Mutating a minibinder against a single-stranded DNA-binding protein

Our target was a single-stranded DNA-binding protein from Bacillota.

Target sequence: MNLVVLYGRLTKDPELRYSQNGTPSCFTSVAVNRPISKEKRQEAEANGQPTADFIGIKAFGKTAEMLANYFSKGNRIAIEGRITTGSYDKNGQTIYTTDVVVSRVHFIESAKENGGGSNQGFAPQDNNAGYYPIDNSEVPF

Starting binder: SELEEYSLRELYRELYRANGNIRYFQMELLRESDPFDRRGYRIIIRIFRRYARALRAEIARQRAAQ

A model of the two together, with the target as the first chain:
Amino acid sequence: MNLVVLYGRLTKDPELRYSQNGTPSCFTSVAVNRPISKEKRQEAEANGQPTADFIGIKAFGKTAEMLANYFSKGNRIAIEGRITTGSYDKNGQTIYTTDVVVSRVHFIESAKENGGGSNQGFAPQDNNAGYYPIDNSEVPF
Amino acid sequence: SELEEYSLRELYRELYRANGNIRYFQMELLRESDPFDRRGYRIIIRIFRRYARALRAEIARQRAAQ
């Protein structure tokens, strides 16, 4: 299983780049709040300590175009993706990479507020998030 | 599909994890007052619910094939 779910804010404007074969790509990062108490967050902020992780994301094709056209620095975003690996040679040294590749993008703020689309593209979600008790009784171990 | 590559044991383990994430963000949602952060948590829960449904469907398919 290889699934990444991120929710946070973009740290920089997504900008399109194109490969030699014309495939659009986009790189940015998501500031994801660390899972700490409100008290610990306030304490860390007062001491100049980080309260978020900055997670690099890559997008290709239509997903890259969506990010670049509808998202800007500071916008809230949720993504589904996967972890990918790669490598390249630099000065005779192999550099290994680990990247989050986006498969799906979700608007938190309206596409209009992000500067790209209309709020009419987002119907209110059915908020049944808490109506099922989740207890793993369906798992045999 | 991707899930067909997994054993029943692996599928049940991933379902257990998906359900755990749903519970965690349901609790976060109860404590969160910011309307945009609440929307973010609801989206995360929806993502894991979709994933859990896919896991249940594949589990049912593999069990029916036994």
């Amino acid at each position: 299983m290889n699934l990444v779910v991120l929710y946070g804010r973009l740290t920089k404007d997504p900008e399109l780049r194109y490969s030699q074969n014309g495939t659009p790509s986009c790189f940015t990062s998501v500031a994801v709040n660390r899972p700490i108490s409100k008290e610990k967050r306030q304490e860390a902020e007062a001491n100049g300590q980080p309260t978020a992780d900055f997670i690099g994301i890559k997008a290709f094709g239509k997903t890259a175009e969506m990010l670049a056209n509808y998202f800007s620095k500071g916008n809230r975003i949720a993504i589904e993706g996967r972890i990918t690996t790669g490598s390249y040679d630099k000065n005779g040294q192999t550099i290994y990479t680990t990247d989050v590749v986006v498969s799906r993008v979700h608007f938190i703020e309206s596409a209009k507020e992000n500067g790209g689309g209309s709020n009419q593209g987002f119907a209110p979600q059915d908020n049944n998030a808490g109506y099922y008790p989740i207890d793993n009784s369906e798992v045999p171990f | 599909s991707e899930l067909e590559e997994y054993s029943l044991r692996e599928l049940y383990r991933e379902l257990y994890r998906a359900n755990g994430n749903i519970r965690y963000f349901q609790m976060e949602l109860l404590r969160e007052s910011d309307p945009f952060d609440r929307r973010g948590y609801r989206i995360i829960i929806r993502i894991f619910r979709r994933y859990a449904r896919a896991l249940r469907a594949e589990i049912a398919r593999q069990r029916a094939a036994q």

The structures, and every verdict on whether binding rose, fell or held steady, came from computation rather than measurement.

We began by changing the binder's Arg23 to Phe and Phe36 to Leu. Arg23 had rested on target Ile134, and Phe36 on target Arg76, Ile108 and Glu109. Predicted affinity seemed about intact, so the starting design remained the parent sequence, our best so far. Phe23 found no steady partner, Leu36 lost Ile108, and the binder shifted, shedding contacts with the target's C-terminal tail. Those contacts were perhaps dispensable.

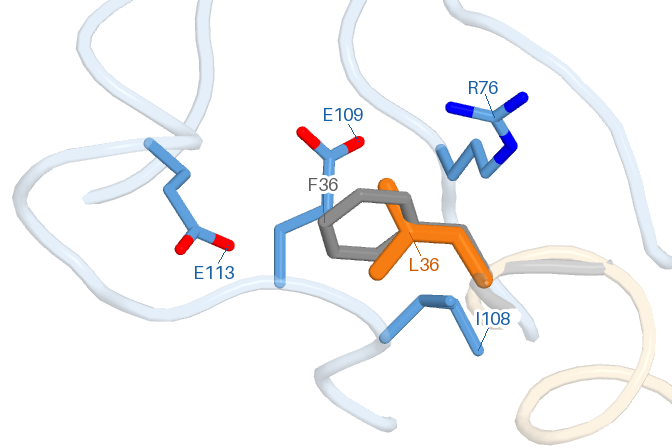
Phe36 to Leu near target Arg76, Ile108 and Glu109, with the old side chain gray, the new orange and the target blue. Dashes in these pictures mark polar contacts in a single prediction; some don't hold up in repeat predictions, and the text doesn't count them.

Next, Arg23 to Phe came with Phe48 to Leu, replacing a ring that lay against target Val5. The predicted interface was worse than that of the parent sequence. Neither new residue held a contact. Since Phe23 had just been tolerated, suspicion fell on Leu48, which may have been too short to cover Val5.

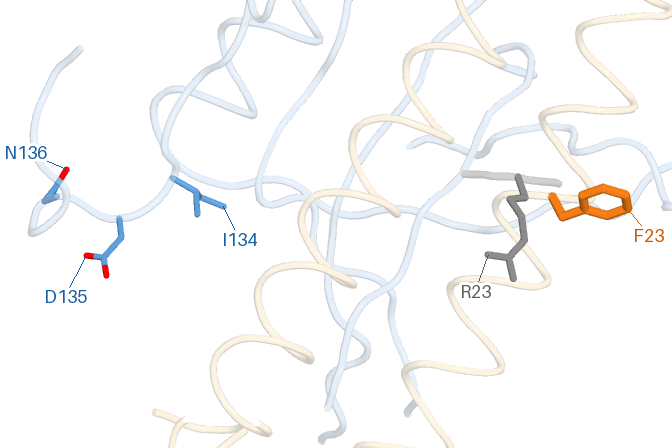
Arg23 to Phe near target Ile134, Asp135 and Asn136.

In the binder's first helix, we tried Tyr12 to Ala, Glu14 to Asn and Leu15 to Arg. These residues had touched, respectively, target Val139 through Phe141, Met1, and Glu138. The variant was a roughly equivalent binder in the model. Asn14 kept Met1, while the other two let go, again suggesting that the tail contributed little.

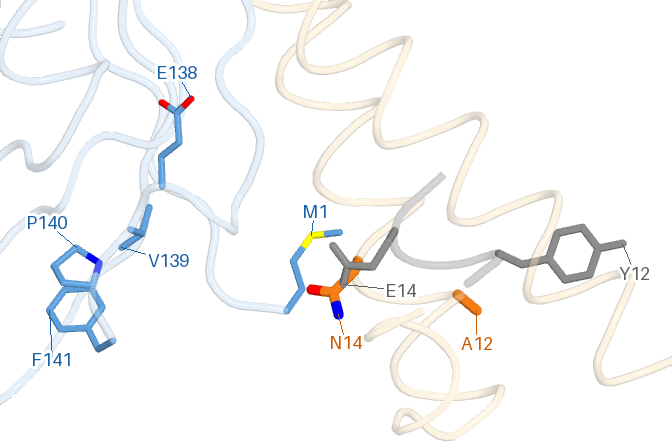
Tyr12 to Ala and Glu14 to Asn, with target Met1 and Glu138 through Phe141.

What about Arg23 to Pro, Phe36 to Tyr and Arg46 to Ile? The first two sat on the patches we have met, and Arg46 grazed target His106. So edited, the binder was expected to hold less strongly. Tyr36 kept the ring's contacts and hydrogen-bonded to target Glu113, but Pro23 lost Ile134 and the pose moved. Proline, lacking a backbone amide hydrogen, may have disturbed the first helix.

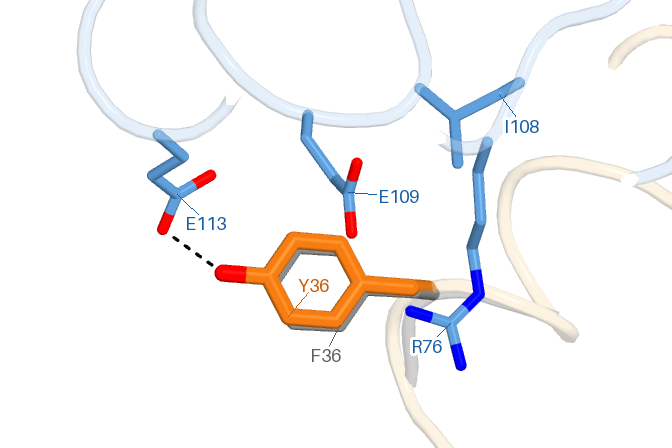
Phe36 to Tyr among target Arg76, Ile108, Glu109 and Glu113.

In the second helix came Gly40 to Met and Arg50 to Tyr. Gly40 had lain just within reach of target Tyr7 and Ile108, and Arg50 had formed a salt bridge with target Glu80. The pair left a far weaker predicted binder that could not be placed reliably. Crowding at position 40, the lost charge pair, or both could have been responsible.

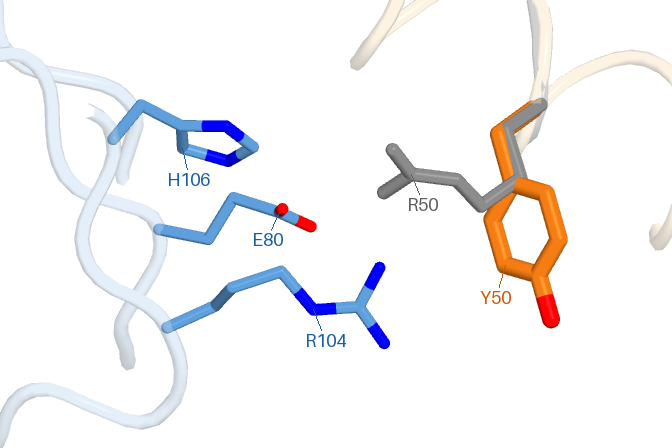
Arg50 to Tyr beside target Glu80, Arg104 and His106.

We then combined Tyr16 to His, at a residue touching target Asn136 and Val139, with Phe36 to Tyr. Our screen predicted essentially unchanged binding. His16 released the tail, while Tyr36 stayed on Arg76, Ile108 and Glu109. That patch apparently accommodated either aromatic ring.

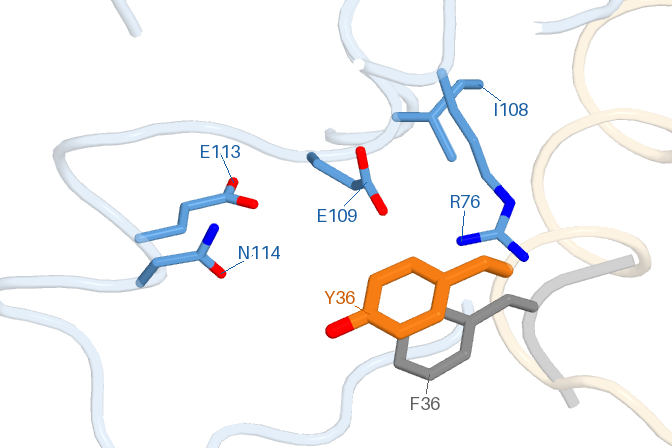
Phe36 to Tyr with target Arg76, Ile108, Glu109, Glu113 and Asn114.

Tyr12 to Ser and Gly40 to Val revisited the residue on the tail's tip and the glycine near target Tyr7. Together they seemed to diminish predicted affinity sharply, and no dependable pose emerged. Because losing the Tyr12 ring had been tolerated earlier, the likelier explanation was that position 40 had little room for a side chain.

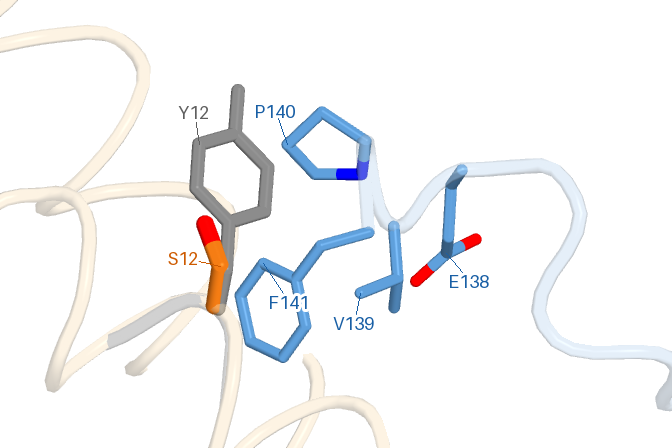
Tyr12 to Ser near target Glu138 through Phe141.

Leu15 to Ala, Arg23 to Trp and Tyr24 to Thr replaced residues touching target Glu138, Ile134 and, faintly, Pro35. The modelled interface fell below that of the parent sequence. None of the replacements kept a contact, and the binder moved. Similar tail losses had been harmless before, so the contacts did not explain this result.

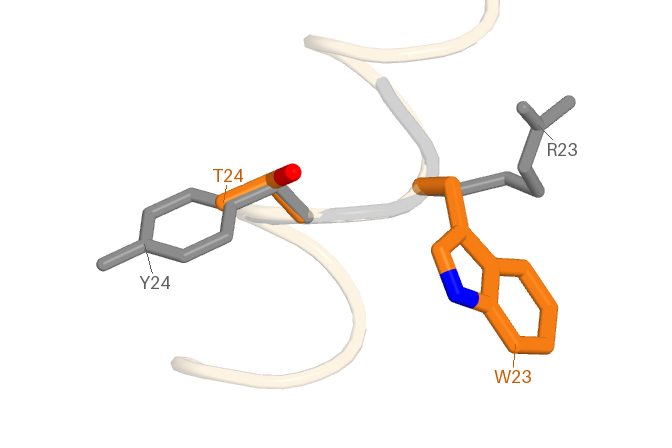
Arg23 to Trp and Tyr24 to Thr, with no target residue close enough to draw.

Then came Asp37 to Asn and Arg42 to Tyr. Asp37 had hydrogen-bonded to target Tyr7 and formed a salt bridge with target Arg76, whereas Arg42 had no regular partner. Against the parent sequence, this was a much weaker predicted binder, with no trustworthy placement. Asparagine keeps aspartate's shape without its charge, so the lost salt bridge was a plausible cause, although Tyr42 could have contributed.

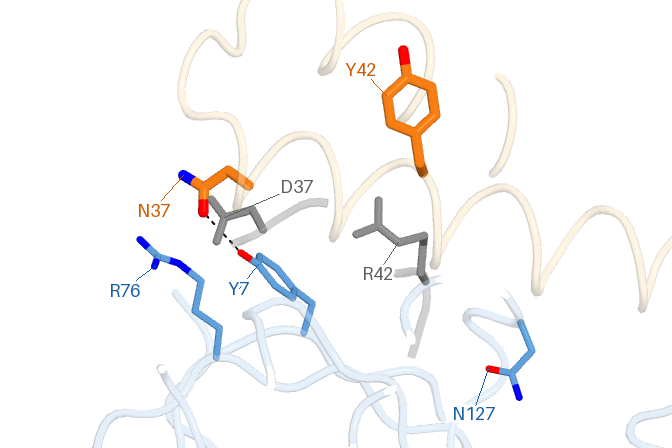
Asp37 to Asn and Arg42 to Tyr, with target Tyr7, Arg76 and Asn127.

Arg46 to Thr and Ile47 to His altered one residue that brushed target His106 and another nestled among target Val5, Glu80 and His106. With these mutations, the binder was expected to hold far less strongly, and its position became uncertain. A polar ring probably suited that snug site on the target's strands less well than isoleucine.

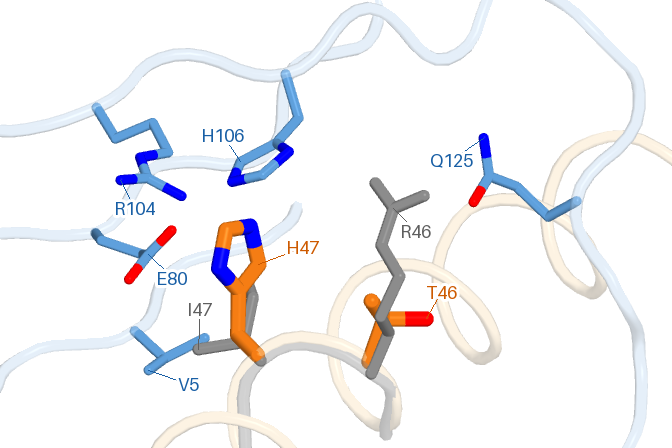
Arg46 to Thr and Ile47 to His, facing target Val5, Glu80, Arg104 and His106.

Ile43 to Val and Tyr51 to Leu trimmed side chains that lay on target His106 and on target Met1 and Leu3, respectively. They left a stronger predicted binder, which became the parent sequence. Val43 touched both His106 and Ile108, while Leu51 kept only Met1. Smaller hydrophobic residues may have let the helix settle better, though neither was tested alone.

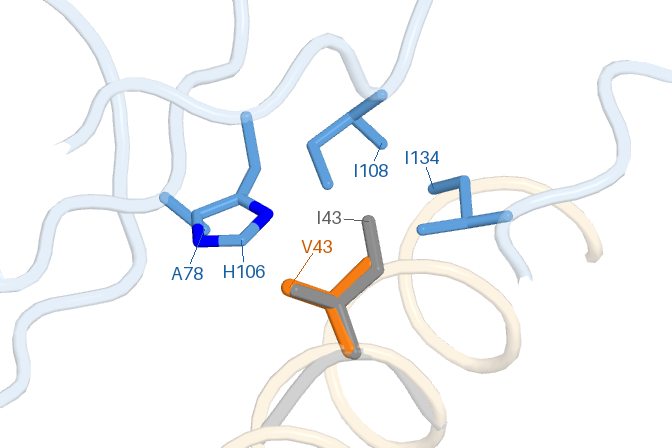
Ile43 to Val near target Ala78, His106, Ile108 and Ile134.

On that background we tried Glu14 to Leu, beside target Met1, and Val43 to Leu, on target His106 and Ile108. The screen predicted greatly weakened binding. Leu14 still met Met1, but Leu43 lost Ile108, and binder Ile47 slipped off His106. Since isoleucine had been workable at position 43, the trouble may have been leucine's branching pattern rather than its size.

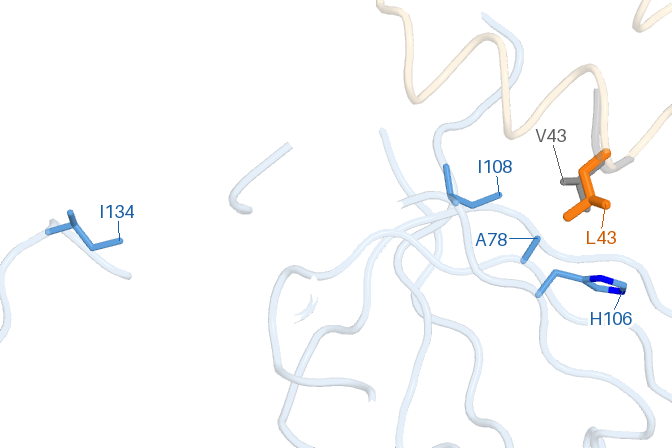
Val43 to Leu near target Ala78, His106, Ile108 and Ile134.

Asp37 to Thr and Arg39 to Met came next. Asp37 had engaged target Tyr7 and Arg76, and Arg39 had lain against target Ile108, hydrogen-bonding to its backbone. Computed affinity seemed to drop steeply, with no credible pose. Threonine could not supply the negative charge, nor methionine that side-chain hydrogen bond, and either loss might have mattered.

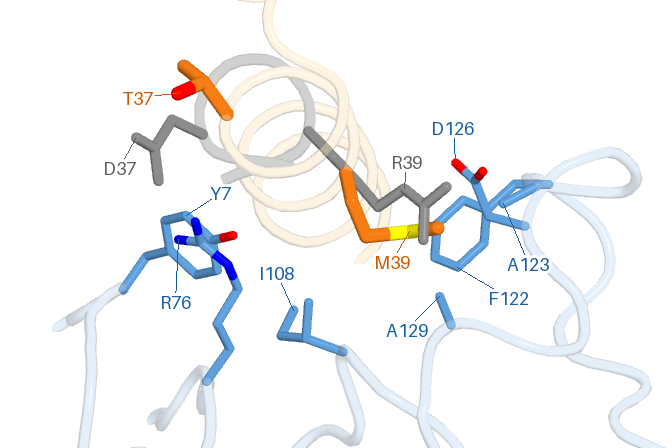
Asp37 to Thr and Arg39 to Met around target Tyr7, Arg76 and Ile108.

We also tried Arg50 to Phe and Leu51 to Ile. Arg50 had paired with target Glu80 and touched target Phe141 and the like-charged Arg104, while Leu51 lay on Met1. The predicted interface was far worse than that of the parent sequence. In the shifted pose, Phe50 had no steady partner and Ile51 had traded Met1 for Leu3. An aromatic ring may again have been ill suited to the charged surface facing position 50.

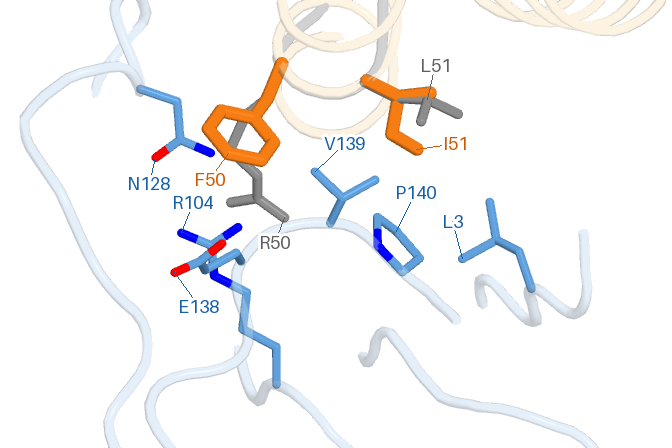
Arg50 to Phe and Leu51 to Ile, with target Leu3, Arg104 and Glu138 through Pro140.

Another variant carried Tyr6 to Met, Pro35 to Arg and Phe48 to Tyr. Tyr6 had packed against target Met1 and hydrogen-bonded to its backbone, Pro35 had no lasting contact, and Phe48 covered target Val5. This was a stronger binder in the model and became the parent sequence. Tyr48 kept Val5, Arg35 skimmed target Glu113, and Met6 came away. As the pose adjusted, binder Glu2 gained hydrogen bonds to the backbone of target Met1 and Asn2, which may have helped.

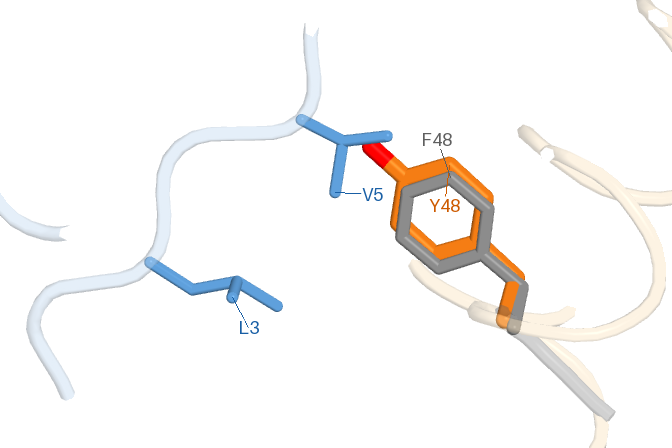
Phe48 to Tyr beside target Leu3 and Val5.

Ile44 to Val and Arg46 to Met changed a residue lying across target Val5 and Tyr7 and one at the fringe of target His106. With both, the binder was expected to hold more strongly, and we kept them. Val44 retained only Val5, Met46 still just grazed His106, and the pose shifted. The helix may have seated better, but the contacts alone did not account for the gain.

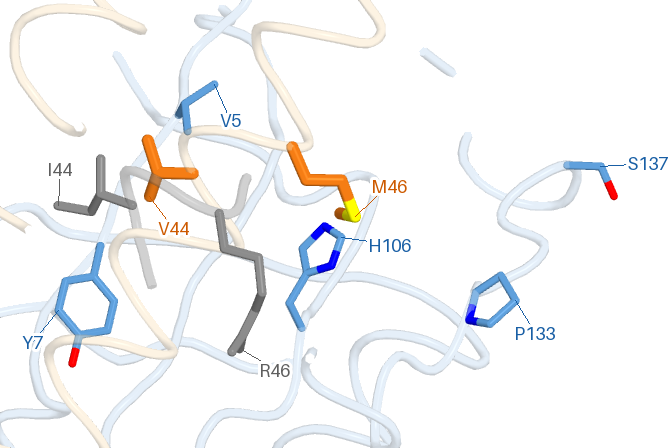
Ile44 to Val and Arg46 to Met near target Val5, Tyr7 and His106.

That variant was the best overall, with a confidently modelled interface and far better predicted binding than the start. It carried Met6, Arg35, Val43, Val44, Met46, Tyr48 and Leu51, and Met6 now rested on target Met1.

Final binder: SELEEMSLRELYRELYRANGNIRYFQMELLRESDRFDRRGYRVVIMIYRRLARALRAEIARQRAAQ

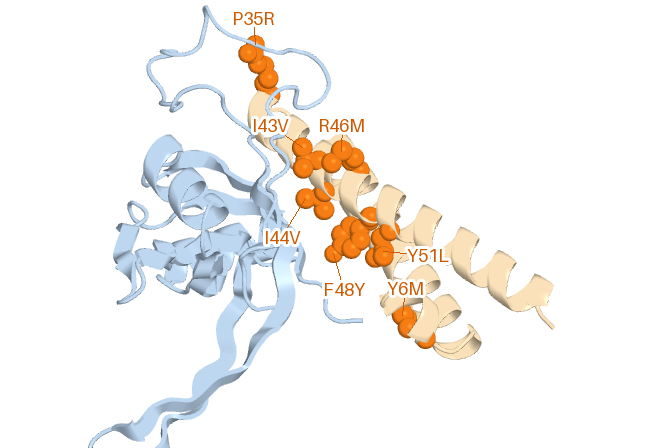
The final complex, with the target pale blue, the binder pale orange and the mutated side chains as orange spheres.

So what did this target want? Remembering that mutations always came in groups, the predictions favored a binder whose second helix lay closely along the target's strands. They favored glycine at binder position 40, compact valines at 43 and 44, and isoleucine at 47, covering target Val5, His106 and Ile108. Aromatic rings suited position 48 on Val5 and position 41 on Tyr7, though the latter was never varied. Position 36 tolerated a ring or leucine, and leucine at 51 met target Met1.

Around that core, the predictions favored keeping Asp37 against target Tyr7 and Arg76, with Asp34 also pairing with Arg76, and Arg39 on the backbone of target Ile108. Arg50 stayed too, although its salt bridge was absent from the final model. The choices to avoid, on this evidence, were bulk at 40, a neutral residue at 37, leucine at 43 or 48, histidine at 47, an aromatic at 50 and proline within the first helix. The target's tail seemed to offer little worth holding.